# Mutating a nanobody against an Amycolatopsis polyketide cyclase family protein

The target was an Amycolatopsis protein of the polyketide cyclase / dehydrase and lipid transport family, possibly a single domain of it.

Target sequence: MLRQGVTRSIGIAARPADVVAFVADPETMPRYAPEFAKSVTPSGAAWVAETSRGTLQVSPVVAAAAGTVDFHLTAADGSVTVAHTRTFANGDGAEFVFTLLLPESAAADVLADQGRVLEVELARLKELLETS

Starting nanobody: QVQLQESGGGLVQPGGSLRLSCAASGDISSMLSVGWYRQAPGHQRELVAVKYIGTKPEYTESVKGRFTISRDNARKMVYLQMNSLKPEDTAVYYCNAKAPYRGYLPRPPRRYWGQGTQVTVSS

Modelled complex:
């Protein structure tokens, strides 16, 4: 059955390659998404994130030429959620797109709240990536 | 491989200033980040300042407005200007750089650390 998508995008006055490079580093998550990720630290060949949803293993999948960074988030019970991102050129800057796929059982207010949180997170990402 | 060497530490009185320098043995313009960490006796190493490629610098709360990170890619230098120094700023300061990610399934990248430079703030 289809999951419920929550997608937001934002224009960033930065080179697309710089956006991808920044986002591809899972250790930057707390800088723009502190409500989700309190910390992200290396652990062997992957990262471990202390999050609002508990401890998750973070495994990025990066196709830099296509501008994609997908975060495979593995919970303690072995279940996997994927956060999908794509960056592409927008004029002299970049457009950054972030999609989460929530369970079909997620309530409408949970989806709306996730959308609001994502907007805040993308605005922080924009602020971090836009330099003077 | 990039090697980092700090200098500019020393003894300074409260309210004083120091500029720390970090000389890199190779090109740092492509590094994902450059930064400064510090470690006081009996404490864990903590972030002081970091600058990711393409972003504005970020600072730990206790140093905002007093410390400034900068870099000179042509000279392969990273700096930390420290003003209005306080006794609680006493620590060994480490320069750090993080290599860019490579490949489709990246692993935590190589981090480069200097040997550290002592900063002591006391009257």
């Amino acid at each position: 059955m289809l999951r419920q998508g929550v997608t937001r995008s934002i224009g960033i006055a930065a080179r697309p390659a710089d956006v991808v490079a920044f986002v591809a580093d899972p250790e930057t998550m707390p800088r723009y998404a502190p409500e989700f990720a309190k910390s992200v630290t290396p652990s062997g060949a992957a990262w471990v994130a202390e999050t609002s949803r508990g401890t998750l293993q973070v495994s990025p999948v990066v196709a830099a030429a296509a501008g994609t960074v997908d975060f495979h988030l593995t919970a303690a019970d072995g279940s996997v959620t994927v956060a999908h991102t794509r960056t592409f050129a927008n004029g002299d800057g970049a457009e950054f797109v972030f999609t989460l796929l929530l369970p079909e059982s997620a309530a409408a207010d949970v989806l709306a709240d996730q959308g609001r949180v994502l907007e805040v997170e993308l605005a922080r990402l924009k602020e971090l990536l836009e330099t003077s | 491989q990039v090697q980092l060497q700090e200098s500019g530490g020393g003894l300074v009185q409260p309210g004083g200033s120091l500029r720390l320098s970090c000389a890199a043995s190779g090109d740092i313009s492509s590094m994902l980040s450059v930064g400064w960490y510090r470690q006081a006796p009996g404490h864990q190493r903590e972030l002081v300042a970091v600058k990711y490629i393409g972003t504005k610098p970020e600072y730990t709360e206790s140093v905002k407005g007093r410390f400034t990170i900068s870099r000179d890619n042509a000279r392969k230098m990273v700096y930390l200007q420290m003003n209005s120094l306080k006794p609680e700023d006493t620590a060994v300061y480490y320069c750090n750089a993080k290599a860019p990610y490579r490949g489709y399934l990246p692993r935590p990248p190589r981090r480069y650390w200097g040997q550290g430079t002592q900063v002591t703030v006391s009257s």

Everything said here about structures, contacts and binding was computed, not measured. Numbering runs sequentially along each chain and follows no antibody scheme.

The nanobody's CDR1 and CDR2 loops lay against a helical surface including target F22, D25, R31 and L128. CDR3 reached across to the strands carrying target W47, V61 and V62, while its own K98 and R111 formed salt bridges with the acidic patch at target D25 and E27.

## K56->R

Binder K56, in CDR2, only grazed target E127, L128 and T131. Swapping it for arginine left predicted binding about the same. R56 rested against target T131, but trading one long, positive side chain for another apparently offered little. The starting sequence remained the working design.

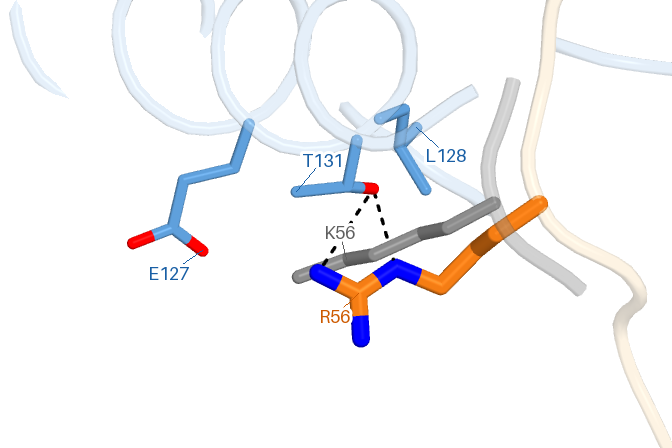
K56->R, with the old side chain in gray, the new one in orange, and target E127, L128 and T131 in blue. Here and below, any dashes link polar atoms that lie close in one sampled model; the text counts only contacts that most of the models share.

## T55->S

Binder T55 sat on a hydrophobic patch formed by target F22, L128 and L129. The calculation was indifferent to serine, and threonine stayed. One methyl group smaller, S55 reached only target F22, suggesting that threonine's leucine contacts contributed little.

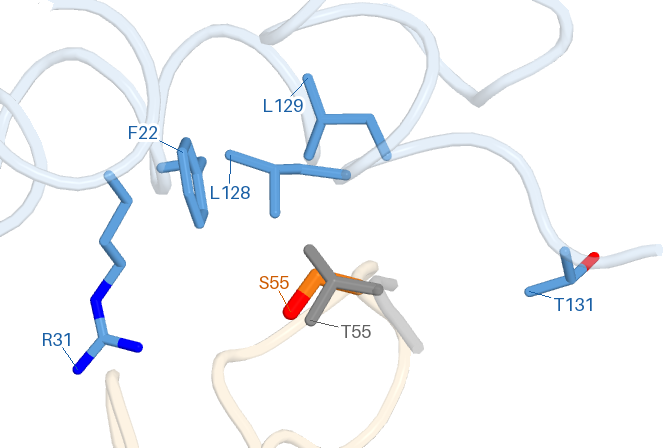
T55->S beside target F22, L128 and L129.

## L32->I, E58->K and Y101->N

Binder L32 touched target A21 and D25, E58 formed a salt bridge with target R31, and Y101 lay on target A24 and D25. Together, the mutations brought a large predicted loss and were dropped. No reliable binding arrangement emerged, so the contacts could not reveal the cause.

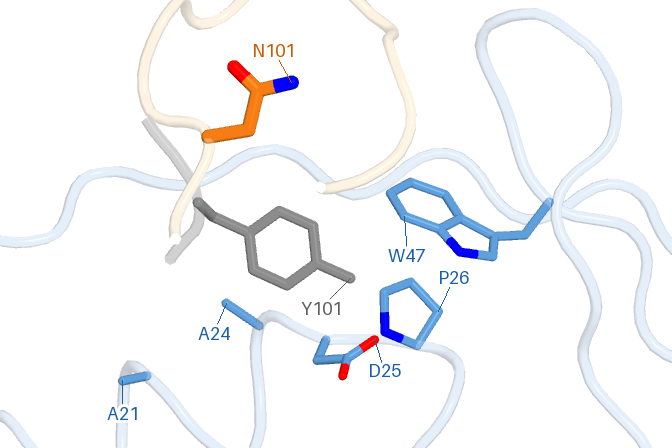
Y101->N laid onto the earlier design's pose, near target A24, D25 and W47.

## Y101->M

This design changed only the CDR3 tyrosine lying on target A24 and D25. Methionine was predicted to strengthen binding greatly, and it entered the working design. M101 kept both contacts and added target W47. Its flexible, nonpolar chain probably reached the tryptophan in a way the rigid tyrosine ring could not.

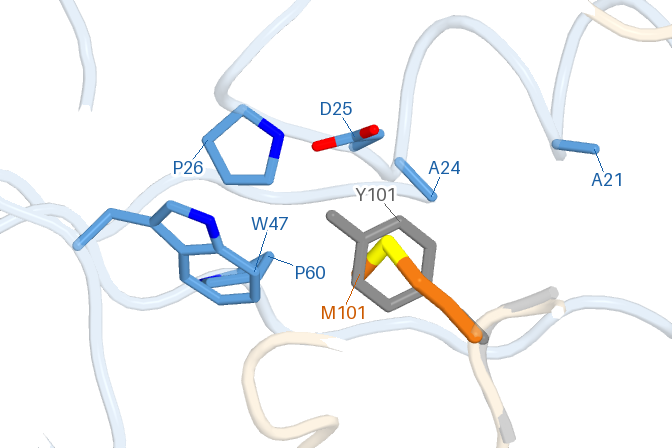
Y101->M among target A24, D25, P26 and W47.

## Y52->F, E58->S and P108->V

Binder Y52 contacted target F22, T28 and R31 and hydrogen-bonded to target D25. E58 paired with target R31, while P108 nestled against target P42, A45, A46 and W47. The calculation strongly disfavored the combination, which was set aside without a dependable pose. Losing a hydroxyl or proline's rigidity might have mattered, but neither change was tested alone.

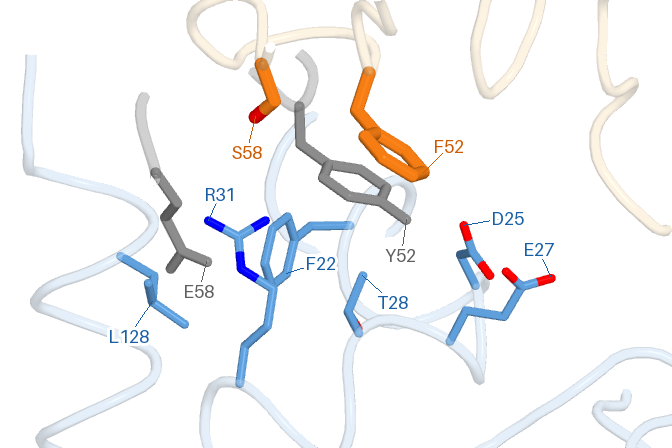
Y52->F and E58->S near target F22, D25, T28 and R31.

## V34->M, A99->P and M101->Y

Binder V34 and A99 had no consistent target contact, whereas M101 touched target A24, D25 and W47. A large predicted loss followed, leaving the working design unchanged. The variant could not be placed with confidence. Restoring tyrosine presumably undid the earlier gain, and the other mutations may have disturbed the loops.

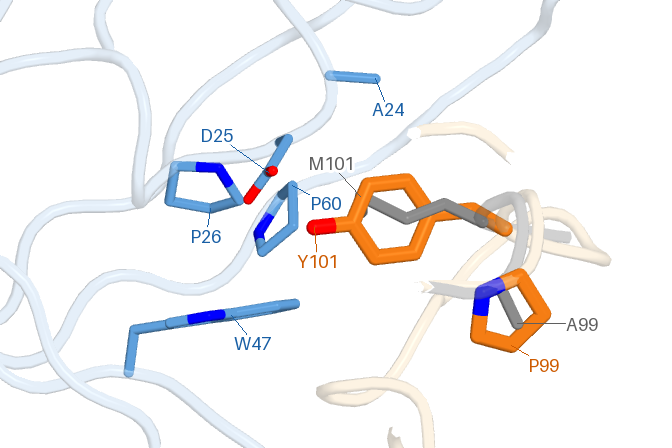
M101->Y and A99->P with target A24, D25 and W47.

## I53->T, T55->V and K56->R

In the working design, I53 skimmed target D18 and A21, T55 sat on target F22, L128 and L129, and K56 shared a backbone hydrogen bond with target L128. This trio was favored by the calculation and carried forward.

T53 just reached target D18, and V55 lay against target F22 and L128. R56 kept the backbone bond, packed against target E127 and L128, and added a salt bridge to target E127 and a hydrogen bond from its backbone to target R31. Valine, a nonpolar counterpart of threonine, plausibly suited the patch, but no single mutation could be credited.

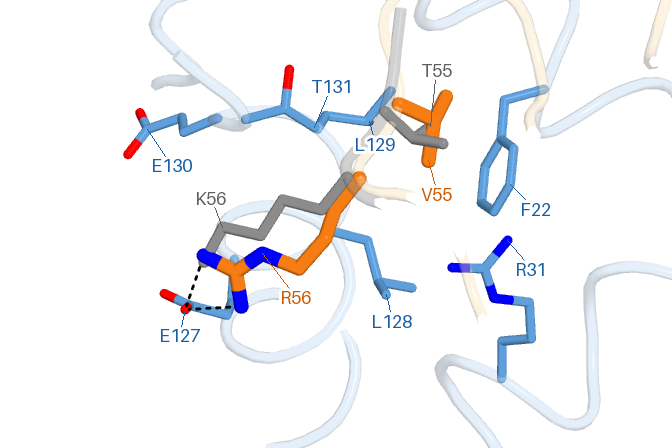
K56->R and T55->V beside target F22, R31, E127 and L128.

## E58->K

Binder E58 leaned on target R31 and formed a salt bridge with it. Reversing its charge produced a predicted gain, and lysine joined the working design. K58 still lay along the arginine, without the salt bridge. Elsewhere, V55 gained target L129 and M101 lost a contact with target P26. A small resettling of CDR2 may have helped, though the contacts did not clearly explain the preference for a like charge.

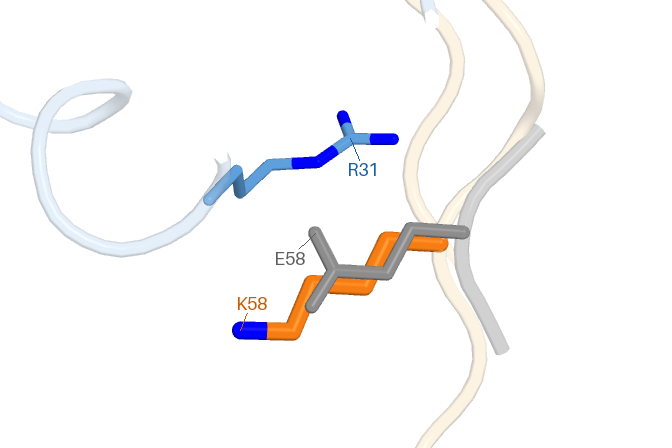
E58->K next to target R31.

## G54->S, L105->V and P108->Y

Binder G54 lightly touched target D18, L128, L129 and T131. L105 rested on target V61, and P108 on target P42, A45, A46 and W47. These mutations were predicted to weaken binding sharply and were discarded. With no trustworthy pose, crowding by the bulky tyrosine was only one possible cause.

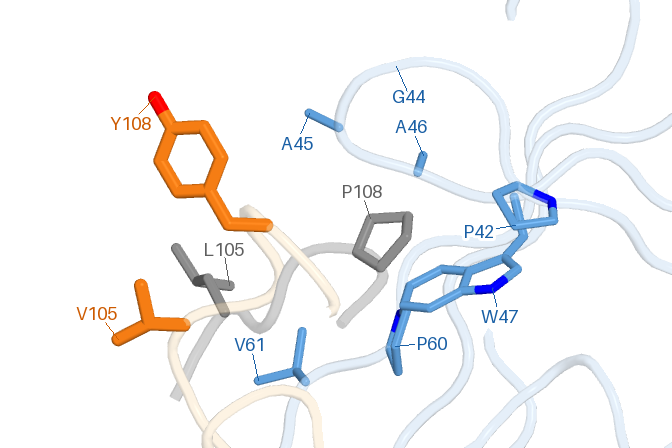
P108->Y and L105->V superimposed on the earlier design's pose, near target P42, W47 and V61.

## V55->I

Binder V55 contacted target F22, L128 and L129. Isoleucine, just one carbon larger, caused a large predicted loss, so valine stayed. I55 retained target F22 and L129, but both it and binder R56 lost their packing against target L128. Since shrinking threonine to serine had been tolerated, the likely explanation was a size limit, with extra bulk nudging the loop off the helix.

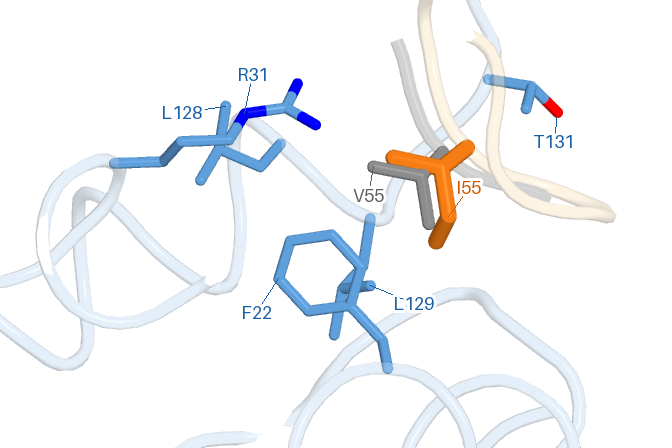
V55->I against target F22, L128 and L129.

## R56->S

Binder R56 formed a salt bridge with target E127, packed against target L128, and used its backbone to hydrogen-bond with target R31 and L128. Serine made no appreciable difference to predicted binding and was not adopted. S56 preserved both backbone bonds and added hydrogen bonds to target L128 and T131. Either these compensated for the salt bridge, or the backbone mattered more than the side chain.

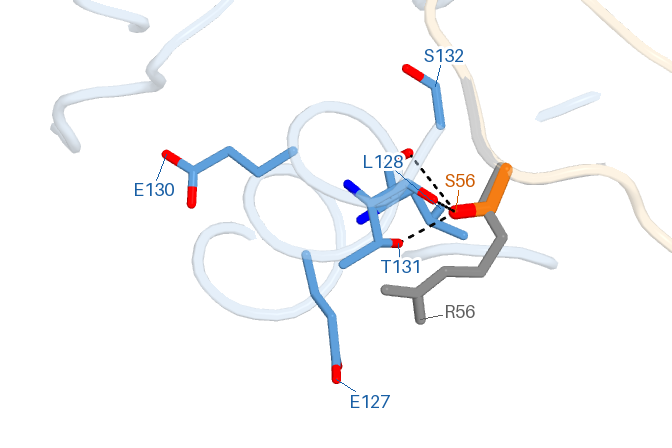
R56->S near target E127, L128 and T131.

## K58->L

Binder K58 lay along target R31. Leucine was disfavored by the calculation, and lysine remained. L58 touched target F22 as well as R31, but V55 lost target L128, and R56 lost its bonds to target R31 and E127. The new hydrophobic contact seemed to come at the expense of its neighbors' fit.

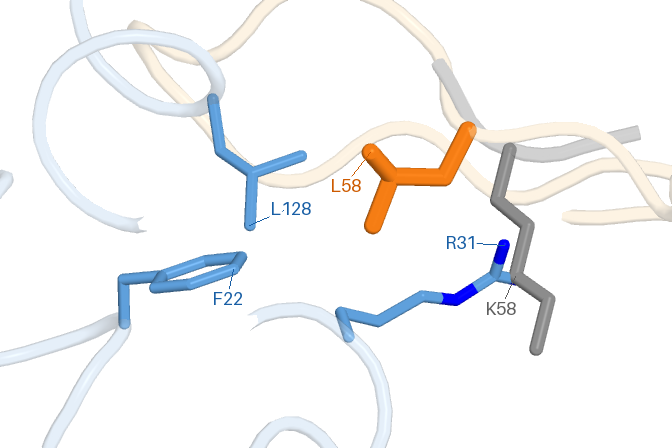
K58->L with target F22, R31 and L128.

## L105->W

Binder L105 rested on target V61. With tryptophan there, the prediction was essentially level, so leucine was retained. W105 spread across target S59, V61 and H72. The position evidently had room for a large ring, but the additional contacts appeared to be worth little.

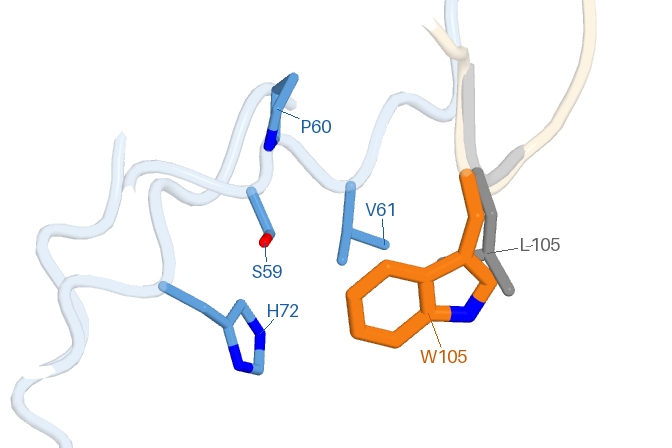
L105->W beside target S59, V61 and H72.

## R56->M, Y104->T and P108->S

Binder R56 engaged target R31, E127 and L128. Y104 lay on target V61 and shared a backbone hydrogen bond with target V62, while P108 sat on target P42, A45, A46 and W47. The outcome was a large predicted loss, and none of the three was kept.

M56 held the backbone bond to target R31 and touched target T131. T104 hardly reached the target valines, and S108 contacted target W47 and hydrogen-bonded to the backbone of target G44. Binder L105 and P106 lost their usual partners, although P106 picked up target S59 and P109 target W47. This suggested that CDR3 had slipped along the strands.

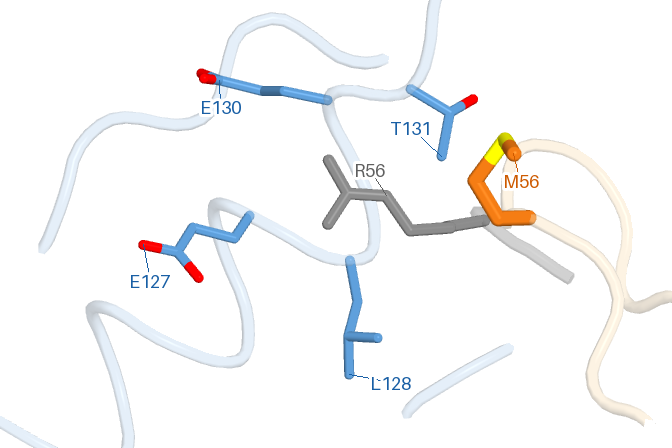
R56->M near target E127, L128 and T131.

## M101->Y, G103->F and R107->E

Binder M101 touched target A24, D25 and W47, G103 brushed target V62, and R107 leaned on target A45. Predicted binding weakened greatly, and the design was dropped. Its placement was too uncertain to interpret. The result fitted the earlier preference for methionine, though added bulk or the charge reversal could also have contributed.

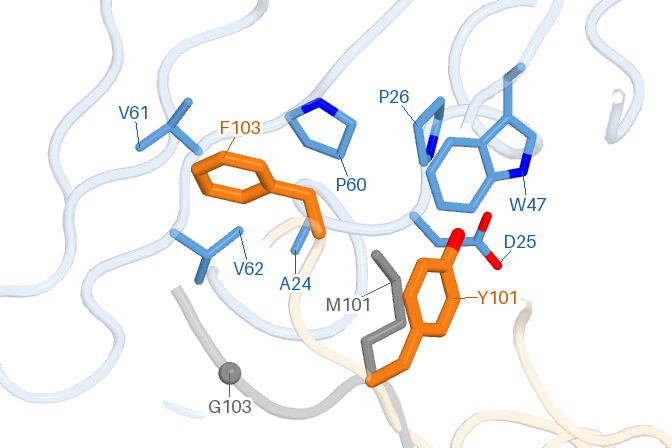
M101->Y and G103->F laid onto the earlier design's pose, with target A24, W47 and V62.

## T53->S, R56->G and K58->R

Binder T53 grazed target D18, R56 engaged target R31, E127 and L128, and K58 lay along target R31. This set was heavily disfavored by the calculation and left behind. S53 still grazed target D18, and G56 made only backbone bonds, to target L128 and T131. R58 packed against target R31 with their positive charges close together. Repulsion, glycine's flexibility or both may have been responsible.

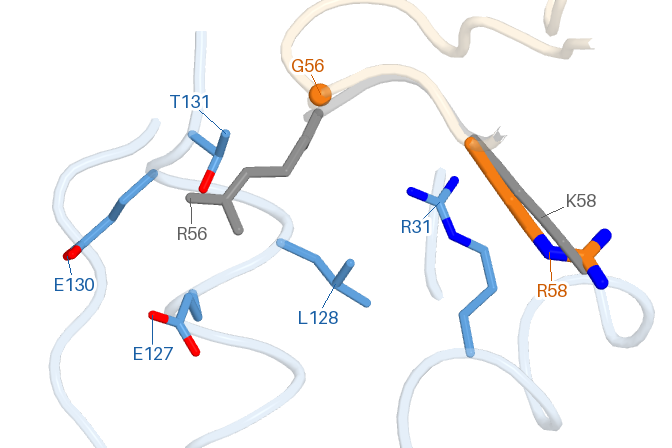
R56->G and K58->R beside target R31, E127, L128 and T131.

## P57->Y

Binder P57 made only glancing contact with target R31. Tyrosine brought a large predicted loss, so proline stayed. The variant had no convincing pose to inspect. Proline's constrained backbone may have held its CDR2 neighbors in position, or the tyrosine may not have fitted.

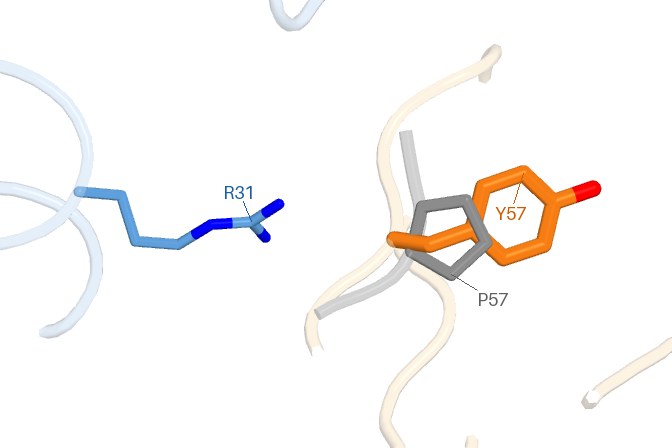
P57->Y overlaid on the earlier design's pose, next to target R31.

## The final design

The best design overall had this sequence: QVQLQESGGGLVQPGGSLRLSCAASGDISSMLSVGWYRQAPGHQRELVAVKYTGVRPKYTESVKGRFTISRDNARKMVYLQMNSLKPEDTAVYYCNAKAPMRGYLPRPPRRYWGQGTQVTVSS

It carried I53->T, T55->V, K56->R, E58->K and Y101->M. The calculation favored it far above the starting nanobody, and its interface was predicted with confidence.

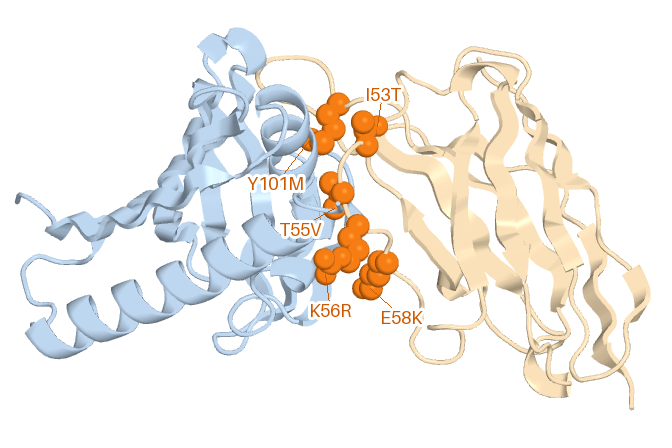
The final complex, with the target in pale blue, the binder in pale orange and the mutated side chains as orange spheres.

## What this target wants from a binder

In CDR3, the predictions favored flexible, nonpolar methionine over tyrosine at 101, reaching target W47. Binder Y104, L105 and P106 covered the strand at target P60 to V62, where 105 accepted either leucine or tryptophan, and P108 sat against target W47. Every design that replaced P108 fared far worse, though always with other mutations present.

In CDR2, the predictions favored a small side chain at 55, with valine fitting target F22, L128 and L129. Position 56 accepted arginine or serine with its backbone hydrogen bonds intact, and lysine at 58 was preferred to glutamate or leucine. The final model also kept binder L32 against target A21 and D25, Y52 hydrogen-bonded to target D25, and the positive K98 and R111 on the acidic patch, although none of these was tested alone.

The calculations argued against extra bulk at binder position 55 and against replacing P57 with tyrosine. An added contact or salt bridge did not guarantee a predicted gain, so each mutation was best judged by how the whole loop settled around it.